# Designing a minibinder for dynein light chain from Chlorophyta

Target sequence: MSAPAGEKPAHIVKVIESQMDAERQNAAIEVCIAAVENKTVIREIAAYVKKEYDKRYPSNGKATDGVYHCVCGTHFASAVSHECHGYVHIKVDQLHMIIFKSRDSPFDGEAESI

Starting binder sequence: MRRYRYTIFSVDENGETIKRRVFNEHEAMVEAARLMEDEKVVSFAVYEEGEEEPVIEFDEAAQ

Backbone model:
Amino acid sequence: MSAPAGEKPAHIVKVIESQMDAERQNAAIEVCIAAVENKTVIREIAAYVKKEYDKRYPSNGKATDGVYHCVCGTHFASAVSHECHGYVHIKVDQLHMIIFKSRDSPFDGEAESI
Amino acid sequence: MRRYRYTIFSVDENGETIKRRVFNEHEAMVEAARLMEDEKVVSFAVYEEGEEEPVIEFDEAAQ
């Protein structure tokens, strides 16, 4: 009789804020956990989440439909869901992971070097 | 009347700091996503106007 395989490290997962329905939220959790298990560099974790989530929920191809983005960071101070769409904020261990949907990247602001 | 509500600071691989101001949370998060995908960016932080703690902070060296 072989020993069971597949003891996995537990992750501490919290859903901080969500505008997603249960199906999409559960998918986001799964993708975020998979990302931290497969990547160690934060930028690569974010890229993994974006690619996998867009693959599962592809755009309908119209300019008025958006694509998903993922932003990851080690610090979070407030909720950011008020003005974003299709948004979820998940914390896996110490990493904050935000998934949201956006059509374009319009900037009405100004940029300057310091 | 519009006013900037968020400020994003970013640092590139050459140590150059860029400050960008945007009008709303959505624009701030879209900029954060752009910075996350830009391999030349080593860190960024998003601040809501009047707040001392960032909304979110990324630093490649914080691993």

All structures and binding outcomes here are computed predictions, not measurements.

## V22M/H26Y

What happens when binder V22, a strand residue against target F107, and H26, a helix residue that touches target E83 and hydrogen-bonds to S102, both grow larger?

The mutant ranks about level with the starting design, which remains the parent sequence. M22 still meets F107, while Y26 keeps both neighbors and hydrogen-bonds to the target's R103 backbone instead. Both sites appear to have spare room.

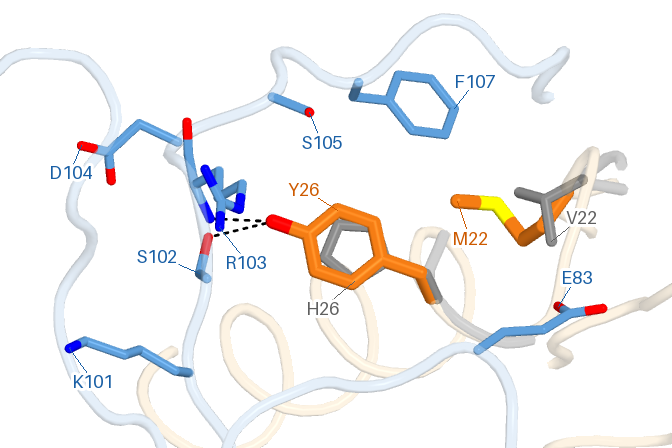
Binder mutations H26Y and V22M near target E83, S102, R103 and F107, with old side chains gray, new ones orange and target residues blue. Here and below, any dashes link polar atoms that lie close in one sampled model; some don't hold up in repeat predictions, and the text doesn't count them.

## E27D/A33L/F44A/E60D

Binder E27 lies near the like-charged target D108, A33 rests on target H69, F44 covers target V71, and E60 grazes target R43. How does changing them together work out?

The mutant is a far poorer predicted binder, with no reliable placement on the target. Leucine may crowd H69, or losing the phenyl ring may leave a cavity beside V71, but the mutations cannot be separated.

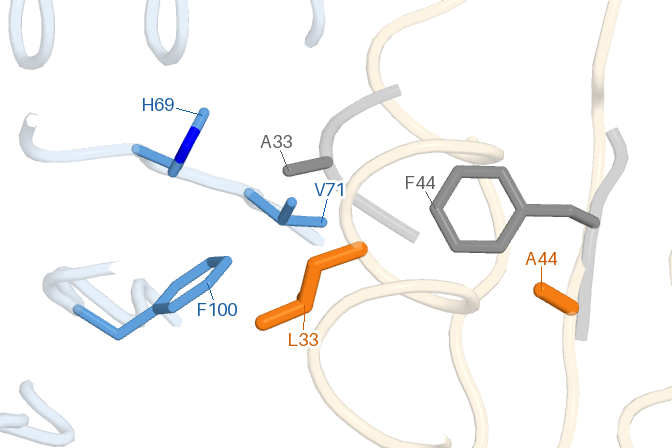
Binder mutations A33L and F44A beside target H69, V71 and F100.

## E16K/M29L/V30L

What follows from replacing binder E16, hydrogen-bonded to target S113, along with M29, nestled among target V71, V80, C84, I98 and F100, and V30, next to target S105?

The set is predicted to be harmless, and the parent sequence stays. K16 loses the hydrogen bond. L29 gives up V71 and C84 but keeps the other nonpolar partners, and L30 reaches target H69 and F100, so gains may offset losses.

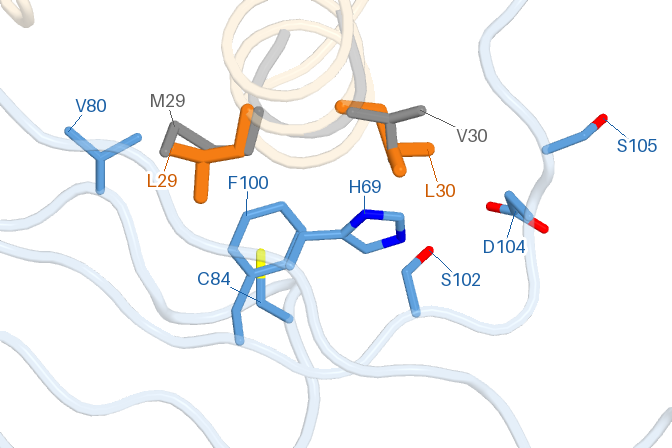
Binder mutations M29L and V30L among target H69, V80, C84 and F100.

## F9M/V55P

Binder F9 leans on target I114, and V55, in the fourth strand, lightly brushes the target's H75–V80 stretch. What do methionine and proline do here?

They are predicted to be very harmful, leaving the binding mode uncertain. Proline lacks an amide hydrogen and restricts the backbone, so it may disrupt strand pairing, though F9M could also contribute.

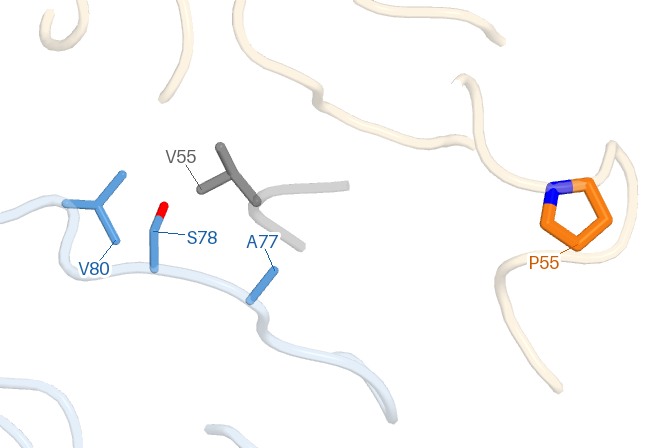
Binder mutation V55P, laid onto the earlier design's pose, beside target A77, S78 and V80.

## R21Y/F58E

Binder R21 pairs backbone to backbone with target E110, while F58 lies against target I42 and R43. How do tyrosine and glutamate compare?

This mutant ranks worse. Y21 makes no lasting contact, and nearby backbone bonds to target E112 and I114 vanish, suggesting that the second strand loosens from the target's tail. E58 retains only I42, a nonpolar partner ill suited to a charge.

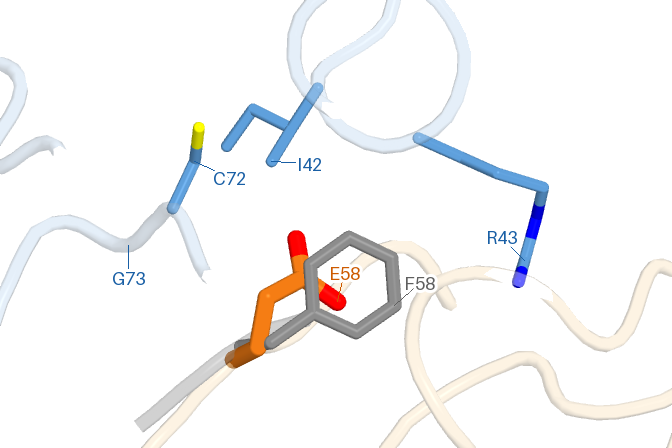
Binder mutation F58E near target I42 and R43.

## E31S/M36Y/E57L/F58E

Binder E31 touches target F107, M36 fits against target A46, V71 and C72, E57 makes backbone bonds with target T74 and H75, and F58 covers target I42 and R43. What is the effect of replacing them all?

The result is a much poorer predicted binder that finds no convincing pose. Tyrosine may be too bulky at 36, and glutamate again displaces the ring at 58, but neither is tested alone.

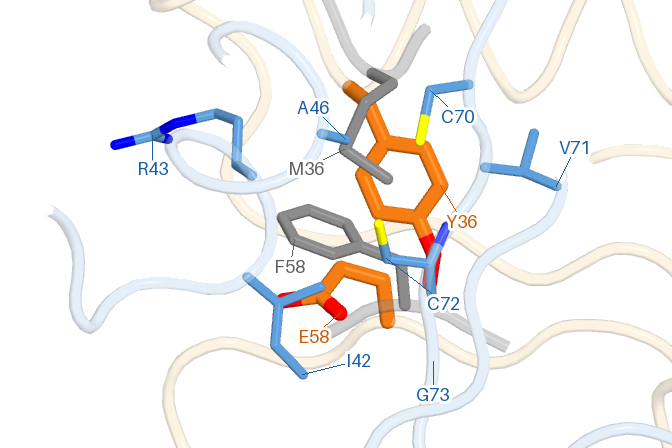
Binder mutations M36Y and F58E around target I42, R43, A46, V71 and C72.

## M29S/E53S

What if serine replaces both binder M29, in the target's nonpolar pocket between V71 and F100, and E53, a loop residue touching target A77?

The pair is predicted to be harmful. S29 reaches only F100, and S53 has no stable partner. Since leucine at 29 is tolerated in another mutant, an underfilled pocket is a plausible cause.

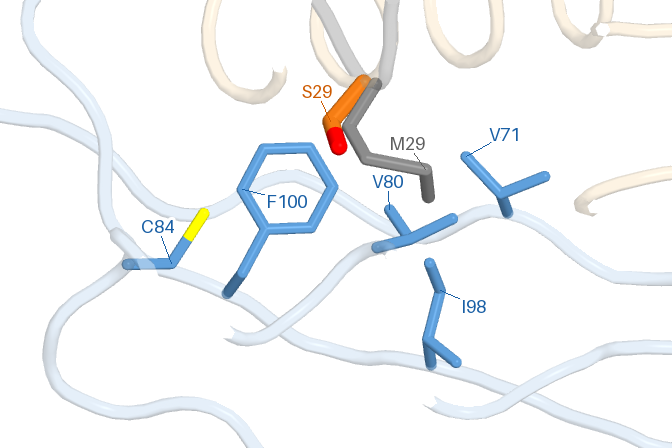
Binder mutation M29S facing target V71, V80, C84, I98 and F100.

## A32F/E39D/E60K

Binder A32 sits against target V71, while the loop residues E39 and E60 only skim target R43. How does this combination fare?

It ranks far worse, and no dependable complex emerges. A phenyl ring probably cannot fit where a methyl group meets V71, and K60 may also repel R43.

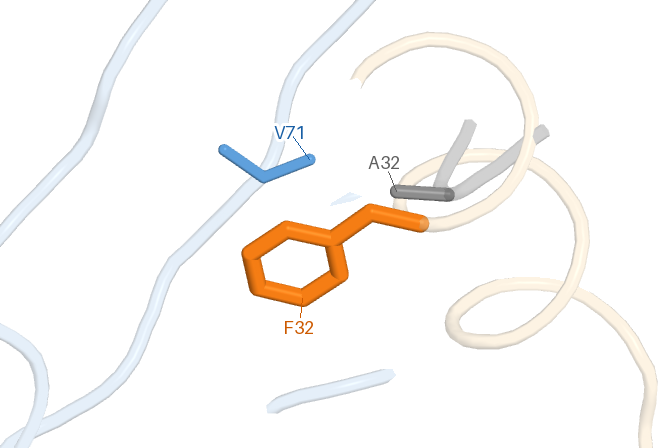
Binder mutation A32F opposite target V71.

## M36Q/F58W

Binder M36 contacts target A46, V71 and C72, and its backbone bonds to target R43; F58 rests on target I42 and R43. What do glutamine and tryptophan bring?

They give a better predicted binder, which becomes the parent sequence. Q36 lets go of V71 but adds a hydrogen bond to the C72 backbone, while W58 keeps the same partners with a broader ring. Either the polar anchor or the larger surface could explain the gain.

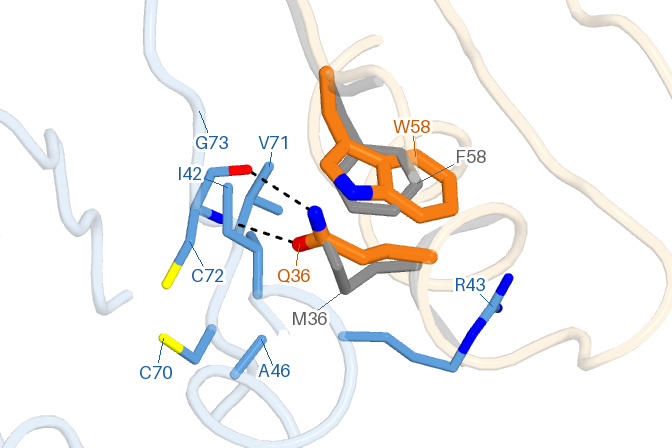
Binder mutations M36Q and F58W near target I42, R43, A46 and C72.

## E16L/E25N/A33Q

Binder E16 now hardly meets target S113, E25 hydrogen-bonds along target S81–E83 despite sharing E83's charge, and A33 abuts target H69. What comes of mutating them?

The mutant ranks much worse, and its position on the target is unresolved. As with A33L, a larger residue at 33 accompanies a lost pose, hinting at tight space, although both mutants carry other changes.

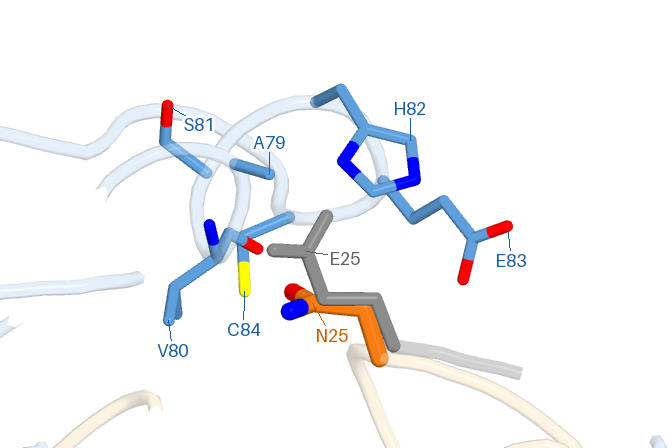
Binder mutation E25N beside target V80, S81, H82 and E83.

## T17V/K19R/E25A/E57S

Binder T17, K19 and E57 make backbone bonds with target I114, E112 and T74/H75, respectively, and E25 sits close to the acidic target E83. What happens when their side chains change?

The set is predicted to be helpful and joins the parent sequence. The backbone pairings survive, R19 adds a salt bridge to E112, and S57 gains another backbone bond to T74. A25 sheds several hydrogen bonds but fits against target V80 and E83 without a like charge. Better electrostatics is a likely reason, with no single mutation isolated.

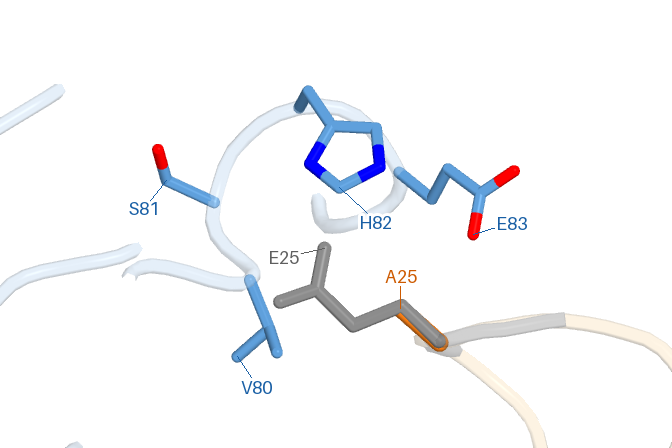
Binder mutation E25A next to target V80 and E83.

## R19Y/E53A/W58Q

What results from exchanging binder R19, salt-bridged to target E112, E53, against target H75 and A77, and W58, against target I42?

The mutant is a far poorer predicted binder with no trustworthy docking arrangement. Tyrosine cannot form the salt bridge, and the smaller residues at 53 and 58 offer less surface, so several supports may go at once.

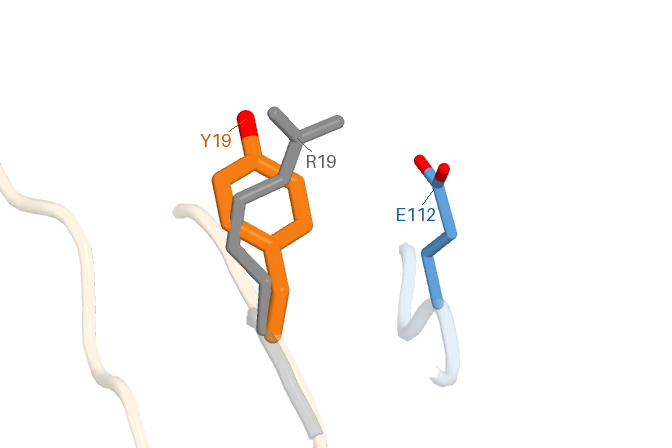
Binder mutation R19Y, laid onto the earlier design's pose, near target E112.

## E16K/R20T/V30L

Binder E16 hydrogen-bonds to target S113 in this parent sequence, R20 lies on target F107 and A111, and V30 touches target F100. How does this trio perform?

It ranks better and is carried forward. K16 scarcely reaches S113, T20 keeps only A111, and L30 shifts to target H69. Elsewhere, binder R2 regains a salt bridge with target D108. E16K and V30L also appear in an earlier, neutral mutant, but its different background and M29L prevent crediting R20T alone.

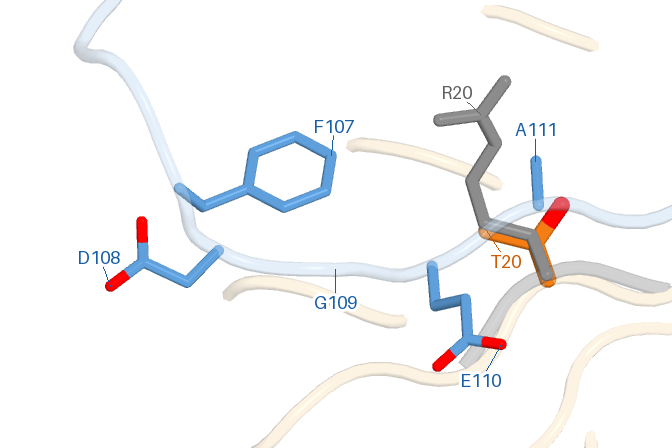
Binder mutation R20T along target F107 to A111.

## I18T/I56G

Binder I18 only grazes target A111–S113, whereas I56 presses on target G73 and F76. What do threonine and glycine change?

The pair is predicted to be very harmful. T18 remains peripheral, G56 makes only faint contact, and nearby binder E53 and S57 each lose a hydrogen bond. Glycine probably both leaves a gap and makes the strand too flexible.

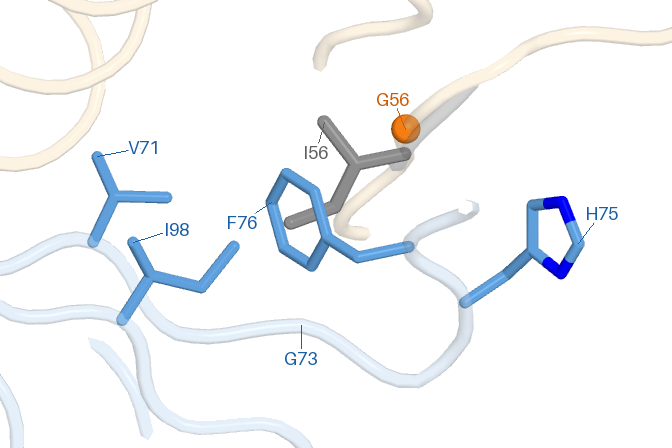
Binder mutation I56G near target G73, H75 and F76.

## R5H/F23L/E27M/Q36L

Binder R5 forms a salt bridge with target E83, F23 touches target D108, E27 skirts target F107 and D108, and Q36 hydrogen-bonds to the target's C72 backbone. Where do these mutations lead?

The mutant ranks far worse. M27 settles on F107 and L36 adds packing on target V71, but the salt bridge and the C72 bond disappear, and L23 nearly loses D108. The added nonpolar contact apparently cannot repay these losses.

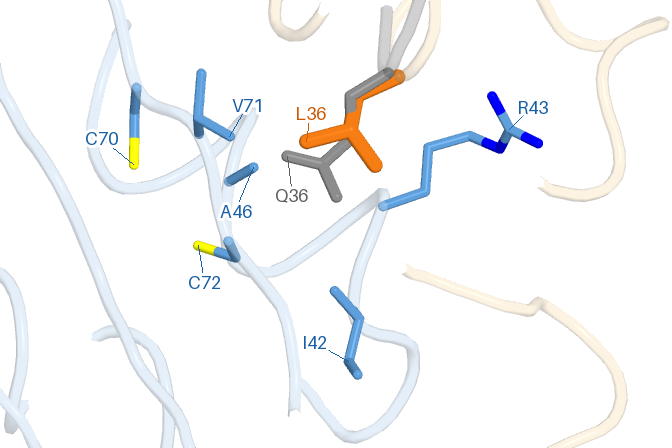
Binder mutation Q36L among target R43, A46, V71 and C72.

## V17I/H26E/E39Q/E53H

Binder V17 pairs with target I114, H26 contacts target E83 and S102, E39 is at the fringe of target R43, and E53 hydrogen-bonds to target H75. What does this set do?

It yields a poorer predicted binder. I17 and Q39 behave like their predecessors, but H53 loses the H75 bond. E26 still bonds to S102 yet leaves E83, perhaps through a repulsion that neutral tyrosine avoids.

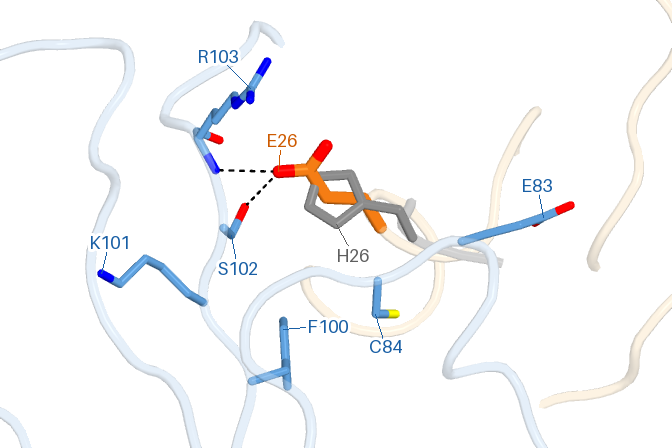
Binder mutation H26E near target E83, S102 and R103.

## K16M/N24V/A25L

Binder K16 and N24 sit just within reach of target S113 and E83, respectively, and A25 tucks against target V80 and E83. What is the effect of larger or less polar replacements?

The mutant ranks much worse. M16 gains packing on S113, V24 stays marginal, and L25 keeps its backbone bond to E83 but loses the packing there. Binder S57 and D59 also each lose a bond to target T74. The binder may shift slightly, but the contacts do not clearly explain so large a drop.

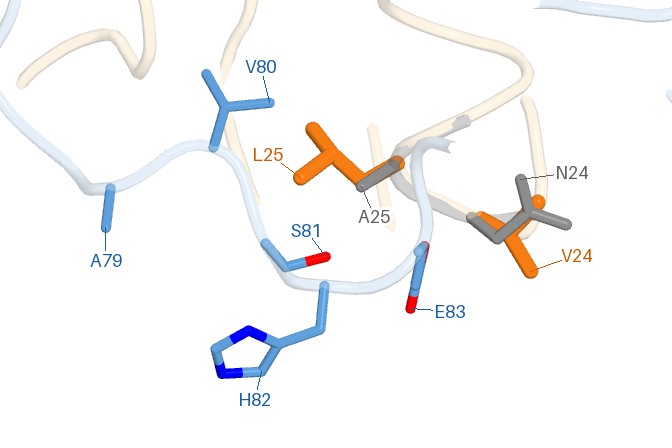
Binder mutations A25L and N24V beside target V80 to E83.

## The final design

The best design carries E16K/T17V/K19R/R20T/E25A/V30L/M36Q/E57S/F58W. It is a far better predicted binder than the start, with a confidently modelled interface.

Final binder sequence: MRRYRYTIFSVDENGKVIRTRVFNAHEAMLEAARLQEDEKVVSFAVYEEGEEEPVISWDEAAQ

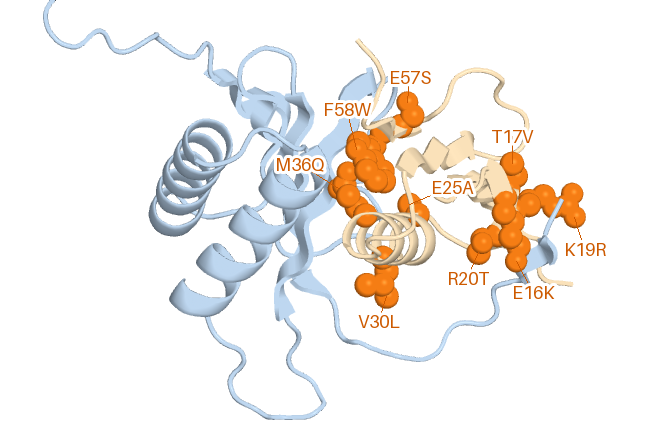
The final complex, with the target pale blue, the binder pale orange and side chains that differ from the start as orange spheres.

## What this target wants

The predictions favor a helix laid across the target's nonpolar face, flanked by strands that pair with its backbone. Because the mutations come in groups, preferences at single positions are inferences.

On the binder's helix, position 29 suits methionine or leucine, filling the pocket by target V80, I98 and F100. Alanine appears best at 32 and 33, facing target V71 and H69, with F44 also covering V71. Glutamine at 36 supplies a hydrogen bond to the target's C72 backbone. Near target E83, the favored arrangement is arginine at 5, alanine at 25, and histidine or tyrosine at 26.

Binder residues 17–21 pair with the target's E110–I114 tail, where arginines at 19 and 21 complement the glutamates. Residues 55–59 follow target T74–A77, with isoleucine favored at 56, a large aromatic residue at 58 against target I42, and glutamate at nearby 53 bonding to target H75.

The predictions argue against proline or glycine in that fourth strand, bulk at 32 or 33, a small polar residue at 29, acidic side chains beside target E83, and giving up salt bridges or hydrogen bonds for extra nonpolar contact.